User: The target is an Agenet domain-containing protein from Brassicaceae.

Target sequence: MTLKQRWEEVYSSSYNEEASEVVVDVEVETEVAKLGGEVTNLRNKRADGFVWFSVLRDERQDKKIGLGSVVVERIKWEEERFGWLNKGDEVRSSIKRSERFEGGSSQWKSYKCYVLVESFELKRTDGSLVLTYEFTHVDKLKSKWV

Starting binder: VKRRSIEFDFEIASPDSEAGLERVMEEAFARMAKEREDMEPDEDEIVVTVSGLSPADLKLIIQ

Predicted structure:
């Protein structure tokens, strides 16, 4: 299995000569699971010592993957220990903030805001993706002024 | 944008033991927490490989 950590761009804007501040107001999903790239339903997934992932649009739920509850619980415990905010059934959260360029009278051309995303990936031995399970830390942001 | 992968490898020495999983996950997350402060947002990605996970922890059903 693979753990990945990245800063994901969630907002960008170009210079606006009438505004001294940039306002970020976006929604992100804080917990996302995908089977082979397709979003899964995260509700009602515990059975028989496993957490089960199935494709959200699969009416028959013909494709499932079960991950041991101990593994899932440890992943979530570690994410929460490092600041991930567990919203229970609510999977979306807002990122709202205002920022001002601190370079004094210096000009800027663009602004980008990034959020910390940590992901867990399972792959087959041939490298094909089986499961992606992502956690977005909405309180961990980086800004970049160009 | 092309991301650079900064890679780390961990192996679960005792795949039948919860303590083995716990130690590796704790080390992996501590390493990620340490490394993310120096990452360039558009250029870097941290990749941690954990091997030795028990086959009993994974079930796949395709019909």
């Amino acid at each position: 299995m693979t753990l990945k950590q990245r800063w994901e761009e969630v907002y960008s804007s170009s210079y606006n000569e009438e505004a001294s501040e940039v306002v970020v107001d976006v929604e992100v999903e804080t917990e996302v699971a995908k089977l082979g790239g397709e979003v899964t339903n995260l509700r009602n997934k515990r059975a028989d010592g496993f957490v089960w992932f199935s494709v959200l649009r699969d009416e028959r739920q013909d494709k499932k993957i079960g991950l041991g509850s101990v593994v899932v619980e440890r992943i979530k415990w570690e994410e929460e220990r490092f600041g991930w905010l567990n919203k229970g059934d609510e999977v979306r959260s807002s990122i709202k903030r205002s920022e001002r360029f601190e370079g004094g009278s210096s000009q800027w051309k663009s602004y980008k805001c990034y959020v910390l995303v940590e992901s867990f990936e399972l792959k087959r031995t041939d490298g094909s993706l089986v499961l992606t399970y992502e956690f977005t830390h909405v309180d961990k942001l980086k800004s970049k002024w160009v | 944008v092309k991301r650079r992968s900064i890679e780390f490898d961990f192996e679960i020495a005792s795949p039948d033991s919860e303590a083995g999983l716990e130690r590796v996950m704790e080390e992996a997350f501590a390493r990620m927490a340490k490394e993310r402060e120096d990452m360039e947002p558009d250029e870097d990605e941290i990749v941690v490989t954990v091997s030795g996970l028990s086959p009993a922890d994974l079930k796949l059903i395709i019909q």

All structures and binding effects discussed here are computed, not measured.

Categorise valine in place of the binder's Glu18: affinity-enhancing, affinity-reducing or affinity-neutral?

Reply: Affinity-neutral, as predicted. Glu18, in the binder's first helix, rests against target Val70, whereas the shorter valine only grazes it. Binder Met25 also loses contact with target Met1. These contacts seem to matter little, and the starting design remains the baseline.

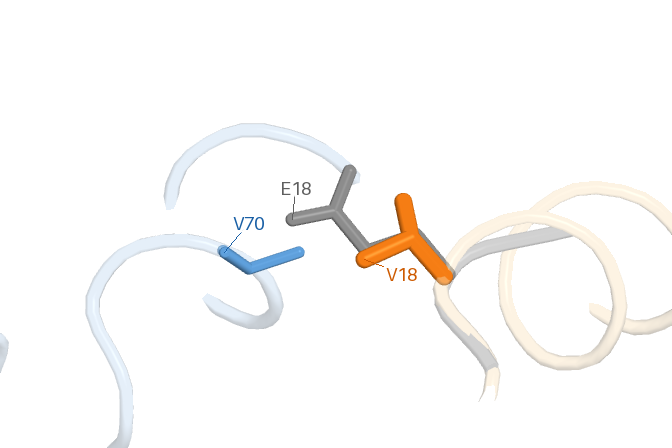
Valine in place of Glu18 near target Val70, with the old side chain gray, the new one orange and the target blue. The close-ups each come from a single predicted structure, whose polar contacts are dashed; the text follows the consensus of the predictions, so the two can differ.

User: Is a candidate with lysine in place of Glu45 worth pursuing for binding?

Reply: No, it is predicted to bind far worse. Glu45, on the binder's second strand, lightly touches target Lys4, Gln5 and Arg6. With lysine, no reliable bound arrangement emerges. Reversing the charge beside two positive target residues plausibly turns attraction into repulsion.

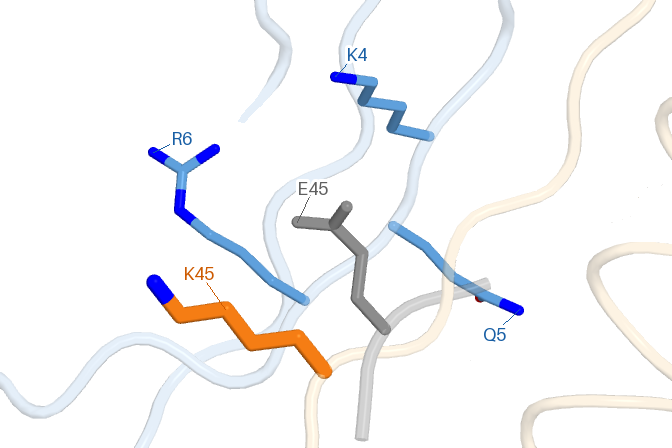
Lysine in place of Glu45, with target Lys4, Gln5 and Arg6.

User: Is binding worse or better with leucine in place of Glu22?

Reply: Better, by prediction. Both residues lie against target Arg74 from the first helix, and leucine may better suit the nonpolar stretch of the arginine side chain. The helix also resettles: binder Met25 trades target Ile75 for Val71, Phe29 gains target Ile75, and Met32 gains target Glu118, while binder Leu21 leaves target Val70 and Val71. The Leu22 candidate becomes the baseline.

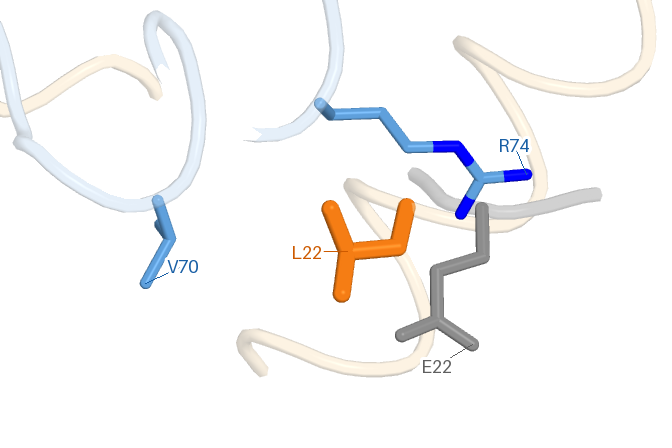
Leucine in place of Glu22, with target Val70 and Arg74.

User: How would you categorise histidine in place of Asp57?

Reply: Affinity-neutral in the model. Asp57, in the second helix, has no lasting target contact in the baseline. Histidine touches target Val71 and forms a backbone hydrogen bond with target Gly68, but binder Met25 loses Val71, and Phe29 and Met32 rearrange their contacts. Gains and losses apparently cancel, so Asp57 stays.

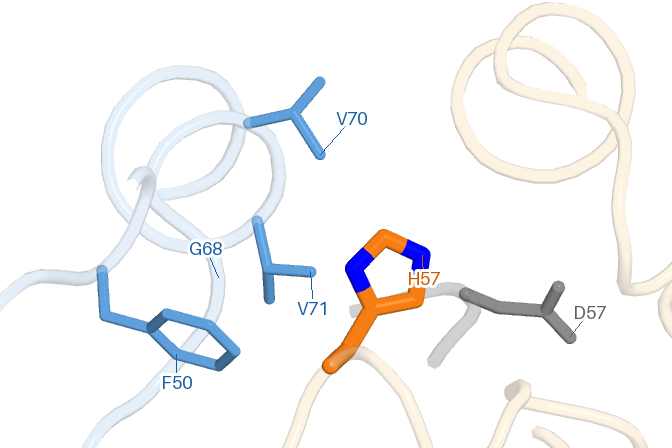
Histidine in place of Asp57, with the old binder overlaid on the new pose and target Phe50, Gly68, Val70 and Val71.

User: Is glutamate in place of Ala56 worth pursuing?

Reply: Not for binding, which is predicted to stay about the same. Neither residue at this second-helix position keeps in contact with the target, so the added charge has no evident partner. The baseline is unchanged.

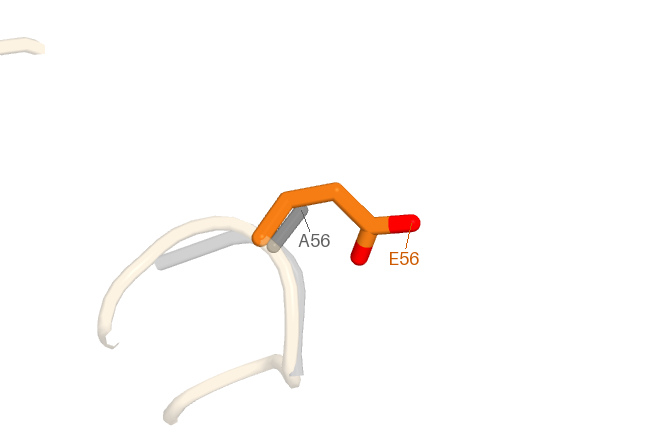
Glutamate in place of Ala56, with no target residue near enough to draw.

User: Does isoleucine in place of Val48 make binding worse or better?

Reply: Neither; computed binding is about equal. Both residues pair the second strand with target Leu3 through a backbone hydrogen bond. Both are also nonpolar and branched near the backbone, which suits a strand, and the extra carbon adds no contact. Val48 stays.

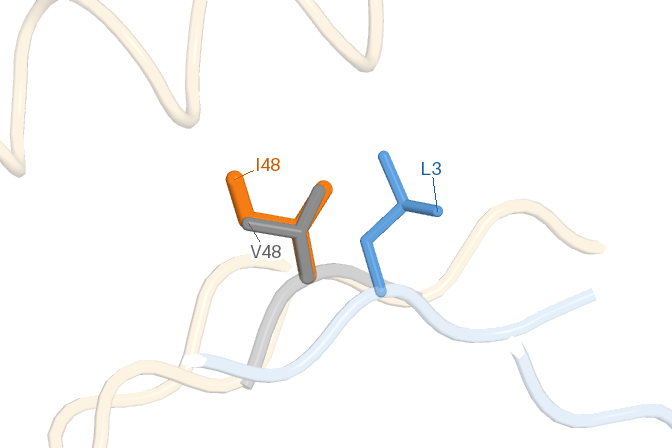
Isoleucine in place of Val48, beside target Leu3.

User: Categorise threonine in place of Val48.

Reply: Affinity-reducing, according to the prediction. The backbone bond to target Leu3 survives, so the contacts do not explain the drop. Threonine resembles valine with a hydroxyl replacing a methyl. Since isoleucine is tolerated, the position probably prefers a nonpolar side chain, and the baseline keeps valine.

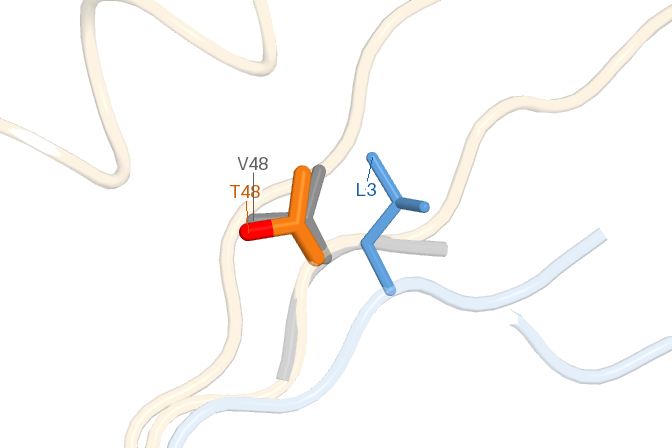
Threonine in place of Val48, beside target Leu3.

User: Is arginine in place of Lys59 worth pursuing?

Reply: Not for binding; the prediction hardly moves. Lys59, in the second helix, lies against target Phe50 and Gly68. Arginine keeps the charge and both contacts, adding target Gly49 and a backbone hydrogen bond with Gly68. The additions bring no clear benefit, so Lys59 remains.

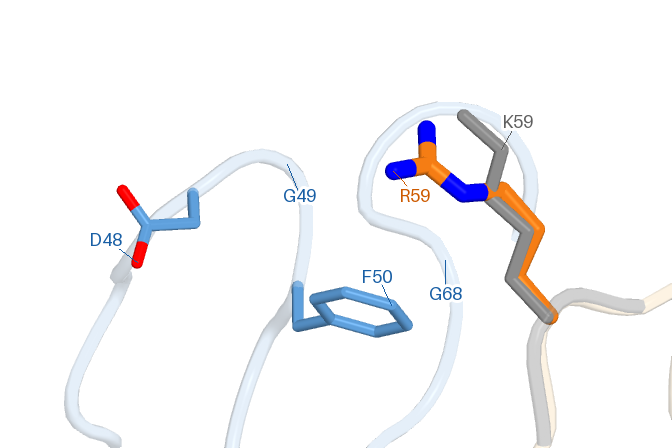
Arginine in place of Lys59, with target Asp48, Gly49, Phe50 and Gly68.

User: Is binding worse or better with isoleucine in place of Val50 together with glutamate in place of Ala56?

Reply: Better, in the model. On the second strand, Ile50 retains valine's backbone bond and packing with target Met1 and also reaches target Leu3. Binder Met25 and Phe29 shift too, with Phe29 gaining target Glu79 and Phe82. Glu56 still has no steady contact and is neutral alone, which suggests that the larger nonpolar side chain at position 50 is responsible. Both substitutions enter the baseline.

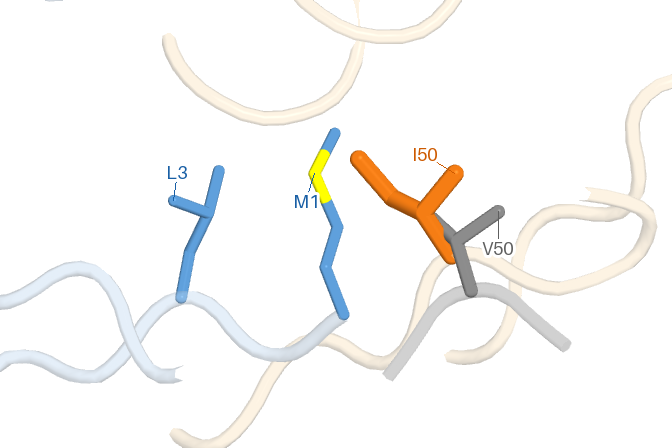
Isoleucine in place of Val50, with target Met1 and Leu3.

User: Categorise leucine in place of Met32 combined with asparagine in place of Glu45.

Reply: Strongly affinity-reducing, as computed. Met32, in the first helix, nestles against target Leu3 and Gln5 and hydrogen-bonds with Gln5 through a backbone group. Leucine touches Gln5 and target Glu118 but loses Leu3 and the bond. Asn45 removes a negative charge near target Lys4 and Arg6, and binder Arg3 loses contact with Arg6. Either substitution could be responsible, and neither is kept.

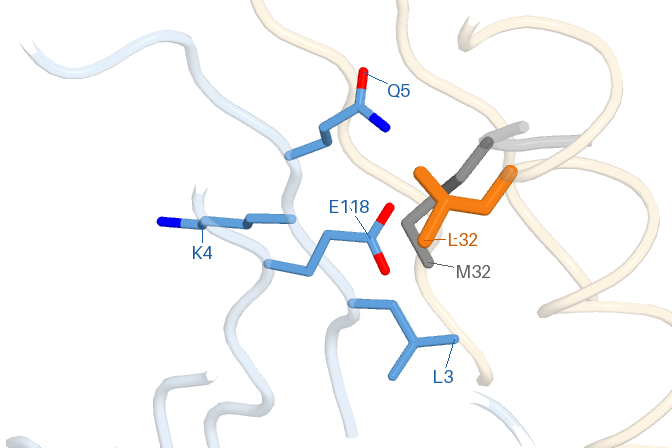
Leucine in place of Met32, with target Leu3, Lys4, Gln5 and Glu118.

User: Is a candidate with arginine in place of Glu45 and isoleucine in place of Val47 worth pursuing?

Reply: No, predicted binding is far worse. Ile47 lies against target Lys4 just as valine does. Arg45 brings positive charge near target Arg6, and binder Arg3 loses its contact with Arg6 and its hydrogen bond to the target's Trp7 backbone. The two substitutions are not separated here, but the lysine, asparagine and arginine candidates all fit a need for negative charge at position 45. The baseline stands.

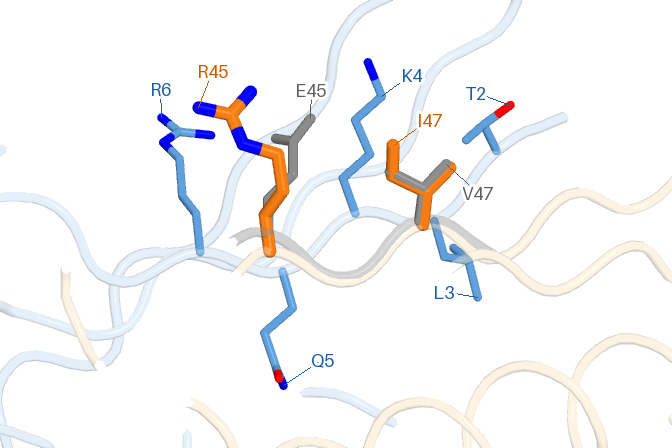
Arginine in place of Glu45 and isoleucine in place of Val47, with target residues Thr2 through Arg6.

User: Is binding worse or better with leucine in place of Ile61?

Reply: Better, the model predicts. Ile61, in the second helix, lies against target Phe50 and Trp52 and forms a backbone bond with target Gly66. Leu61 instead bonds with target Gly68, taking over from binder Leu58. Binder Gln63 now holds Ile61's former contacts, and binder Ile62 gains target Leu122. In the first helix, Leu21 gains target Met1 and Met25 gains target Val71. The benefit probably comes from the tail sliding into a new alignment, since leucine shows no side-chain packing of its own on the target. This candidate becomes the baseline.

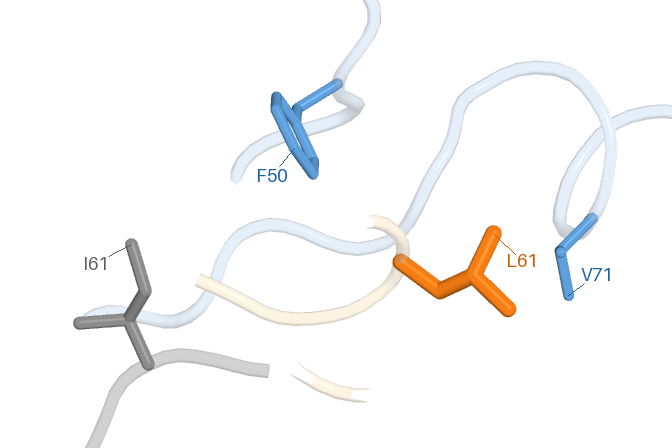
Leucine in place of Ile61, with the old binder overlaid on the new pose and target Phe50 and Val71.

User: Categorise threonine in place of Ser54.

Reply: Affinity-neutral, by prediction. Neither small polar residue at this loop position maintains a target contact, so the added methyl has little to act on. Ser54 stays.

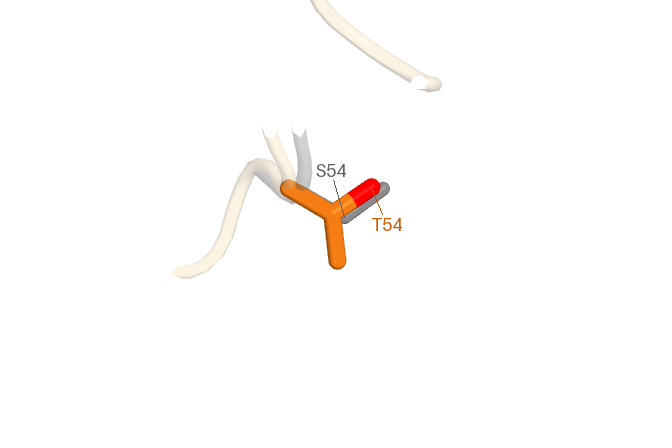
Threonine in place of Ser54, with no target residue near enough to draw.

User: Is arginine in place of Phe29 worth pursuing?

Reply: No, it is expected to bind far worse. From the first helix, Phe29 fits against target Leu3, Glu78, Glu79 and Phe82. Arginine keeps Phe82 and forms salt bridges with target Glu78, Glu79 and Glu118, but loses Leu3. The binder shifts, with Glu18 leaving target Val70 and Leu21 leaving target Met1. Despite its acidic neighbours, this site seems to favor a nonpolar ring over charge pairing, so Phe29 remains.

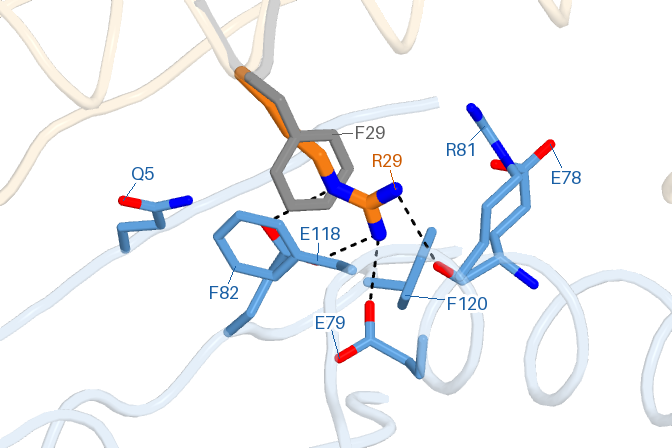
Arginine in place of Phe29, with the old binder overlaid on the new pose and target residues including Glu78, Glu79, Phe82 and Glu118.

User: Does threonine in place of Met32 make binding worse or better?

Reply: Far worse, as modelled. Threonine hydrogen-bonds to target Gln5 but loses methionine's packing against Gln5 and target Leu3. Binder Leu53 also loses target Met1. The earlier leucine likewise misses Leu3, suggesting that this site needs methionine's long, flexible reach. Met32 is retained.

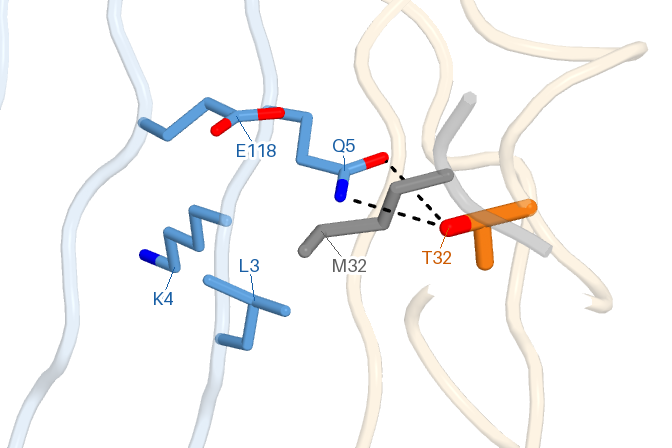
Threonine in place of Met32, with target Leu3, Lys4, Gln5 and Glu118.

User: Categorise lysine in place of Leu21.

Reply: Strongly affinity-reducing in the prediction. Leu21 rests on target Met1, while lysine finds no stable contact. Along the same helix, binder Glu18 loses target Val70 and Leu22 loses target Arg74. A charge at this nonpolar spot probably unseats that end of the helix. The baseline keeps Leu21.

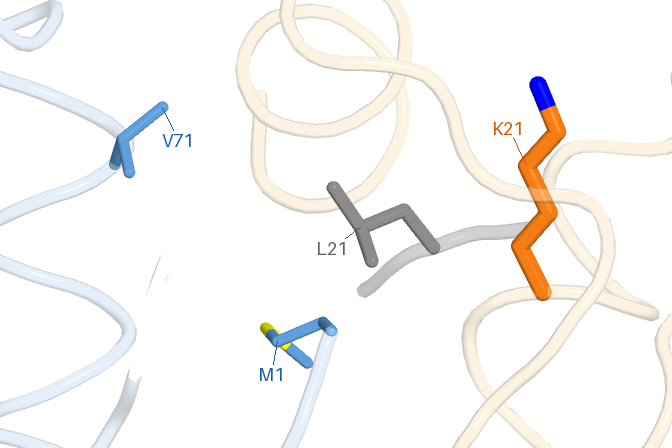
Lysine in place of Leu21, with target Met1 and Val71.

User: Is arginine in place of Ile50 worth pursuing?

Reply: No, computed binding is far worse. Ile50 pairs with target Met1 through the backbone, whereas the arginine candidate yields no dependable bound structure. A long, charged side chain probably fits poorly beside target Met1 and Leu3, where valine and isoleucine are both accommodated. Ile50 stays.

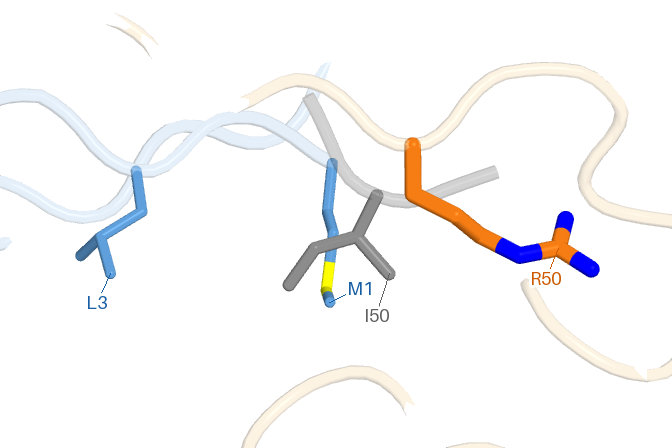
Arginine in place of Ile50, with target Met1 and Leu3.

User: Which design is best overall?

Reply: The one carrying Leu22, Ile50, Glu56 and Leu61. It is predicted to bind far better than the starting design, with a confidently modelled interface.

Final sequence: VKRRSIEFDFEIASPDSEAGLLRVMEEAFARMAKEREDMEPDEDEIVVTISGLSPEDLKLLIQ

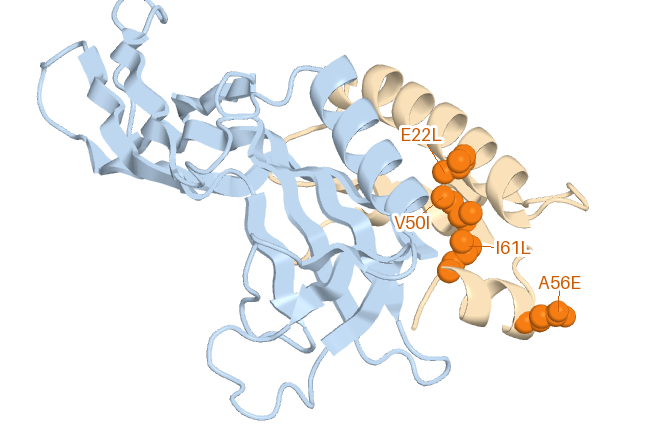
The final complex, with the target pale blue, the binder pale orange and side chains that differ from the start as orange spheres.

User: What does this target want from a binder?

Reply: The predictions favor a strand paired with the target's first residues, supported by nonpolar packing from a helix. Binder positions 46, 48 and 50 form backbone bonds with target Gln5, Leu3 and Met1, with valine or isoleucine preferred at 48 and isoleucine at 50. Position 45 appears to need a negative charge near target Lys4 and Arg6.

On the helix, the favored residues are leucine at 21 against target Met1, leucine at 22 against target Val70 and Arg74, phenylalanine at 29 between target Leu3 and Phe82, and methionine at 32 reaching target Leu3 and Gln5. Leucine at 61 favors a tail alignment along target Gly66 and Gly68. Binder Met25, Arg36 and the loop residues Met39, Pro41 and Asp42 also contact the target, though no substitution tests them.

The substitutions tried alone at 18, 54, 56, 57 and 59 make little predicted difference. The predictions argue against positive charge at 21, 29, 45 or 50 and against threonine at 32 or 48, even where a substitution offers new salt bridges or hydrogen bonds.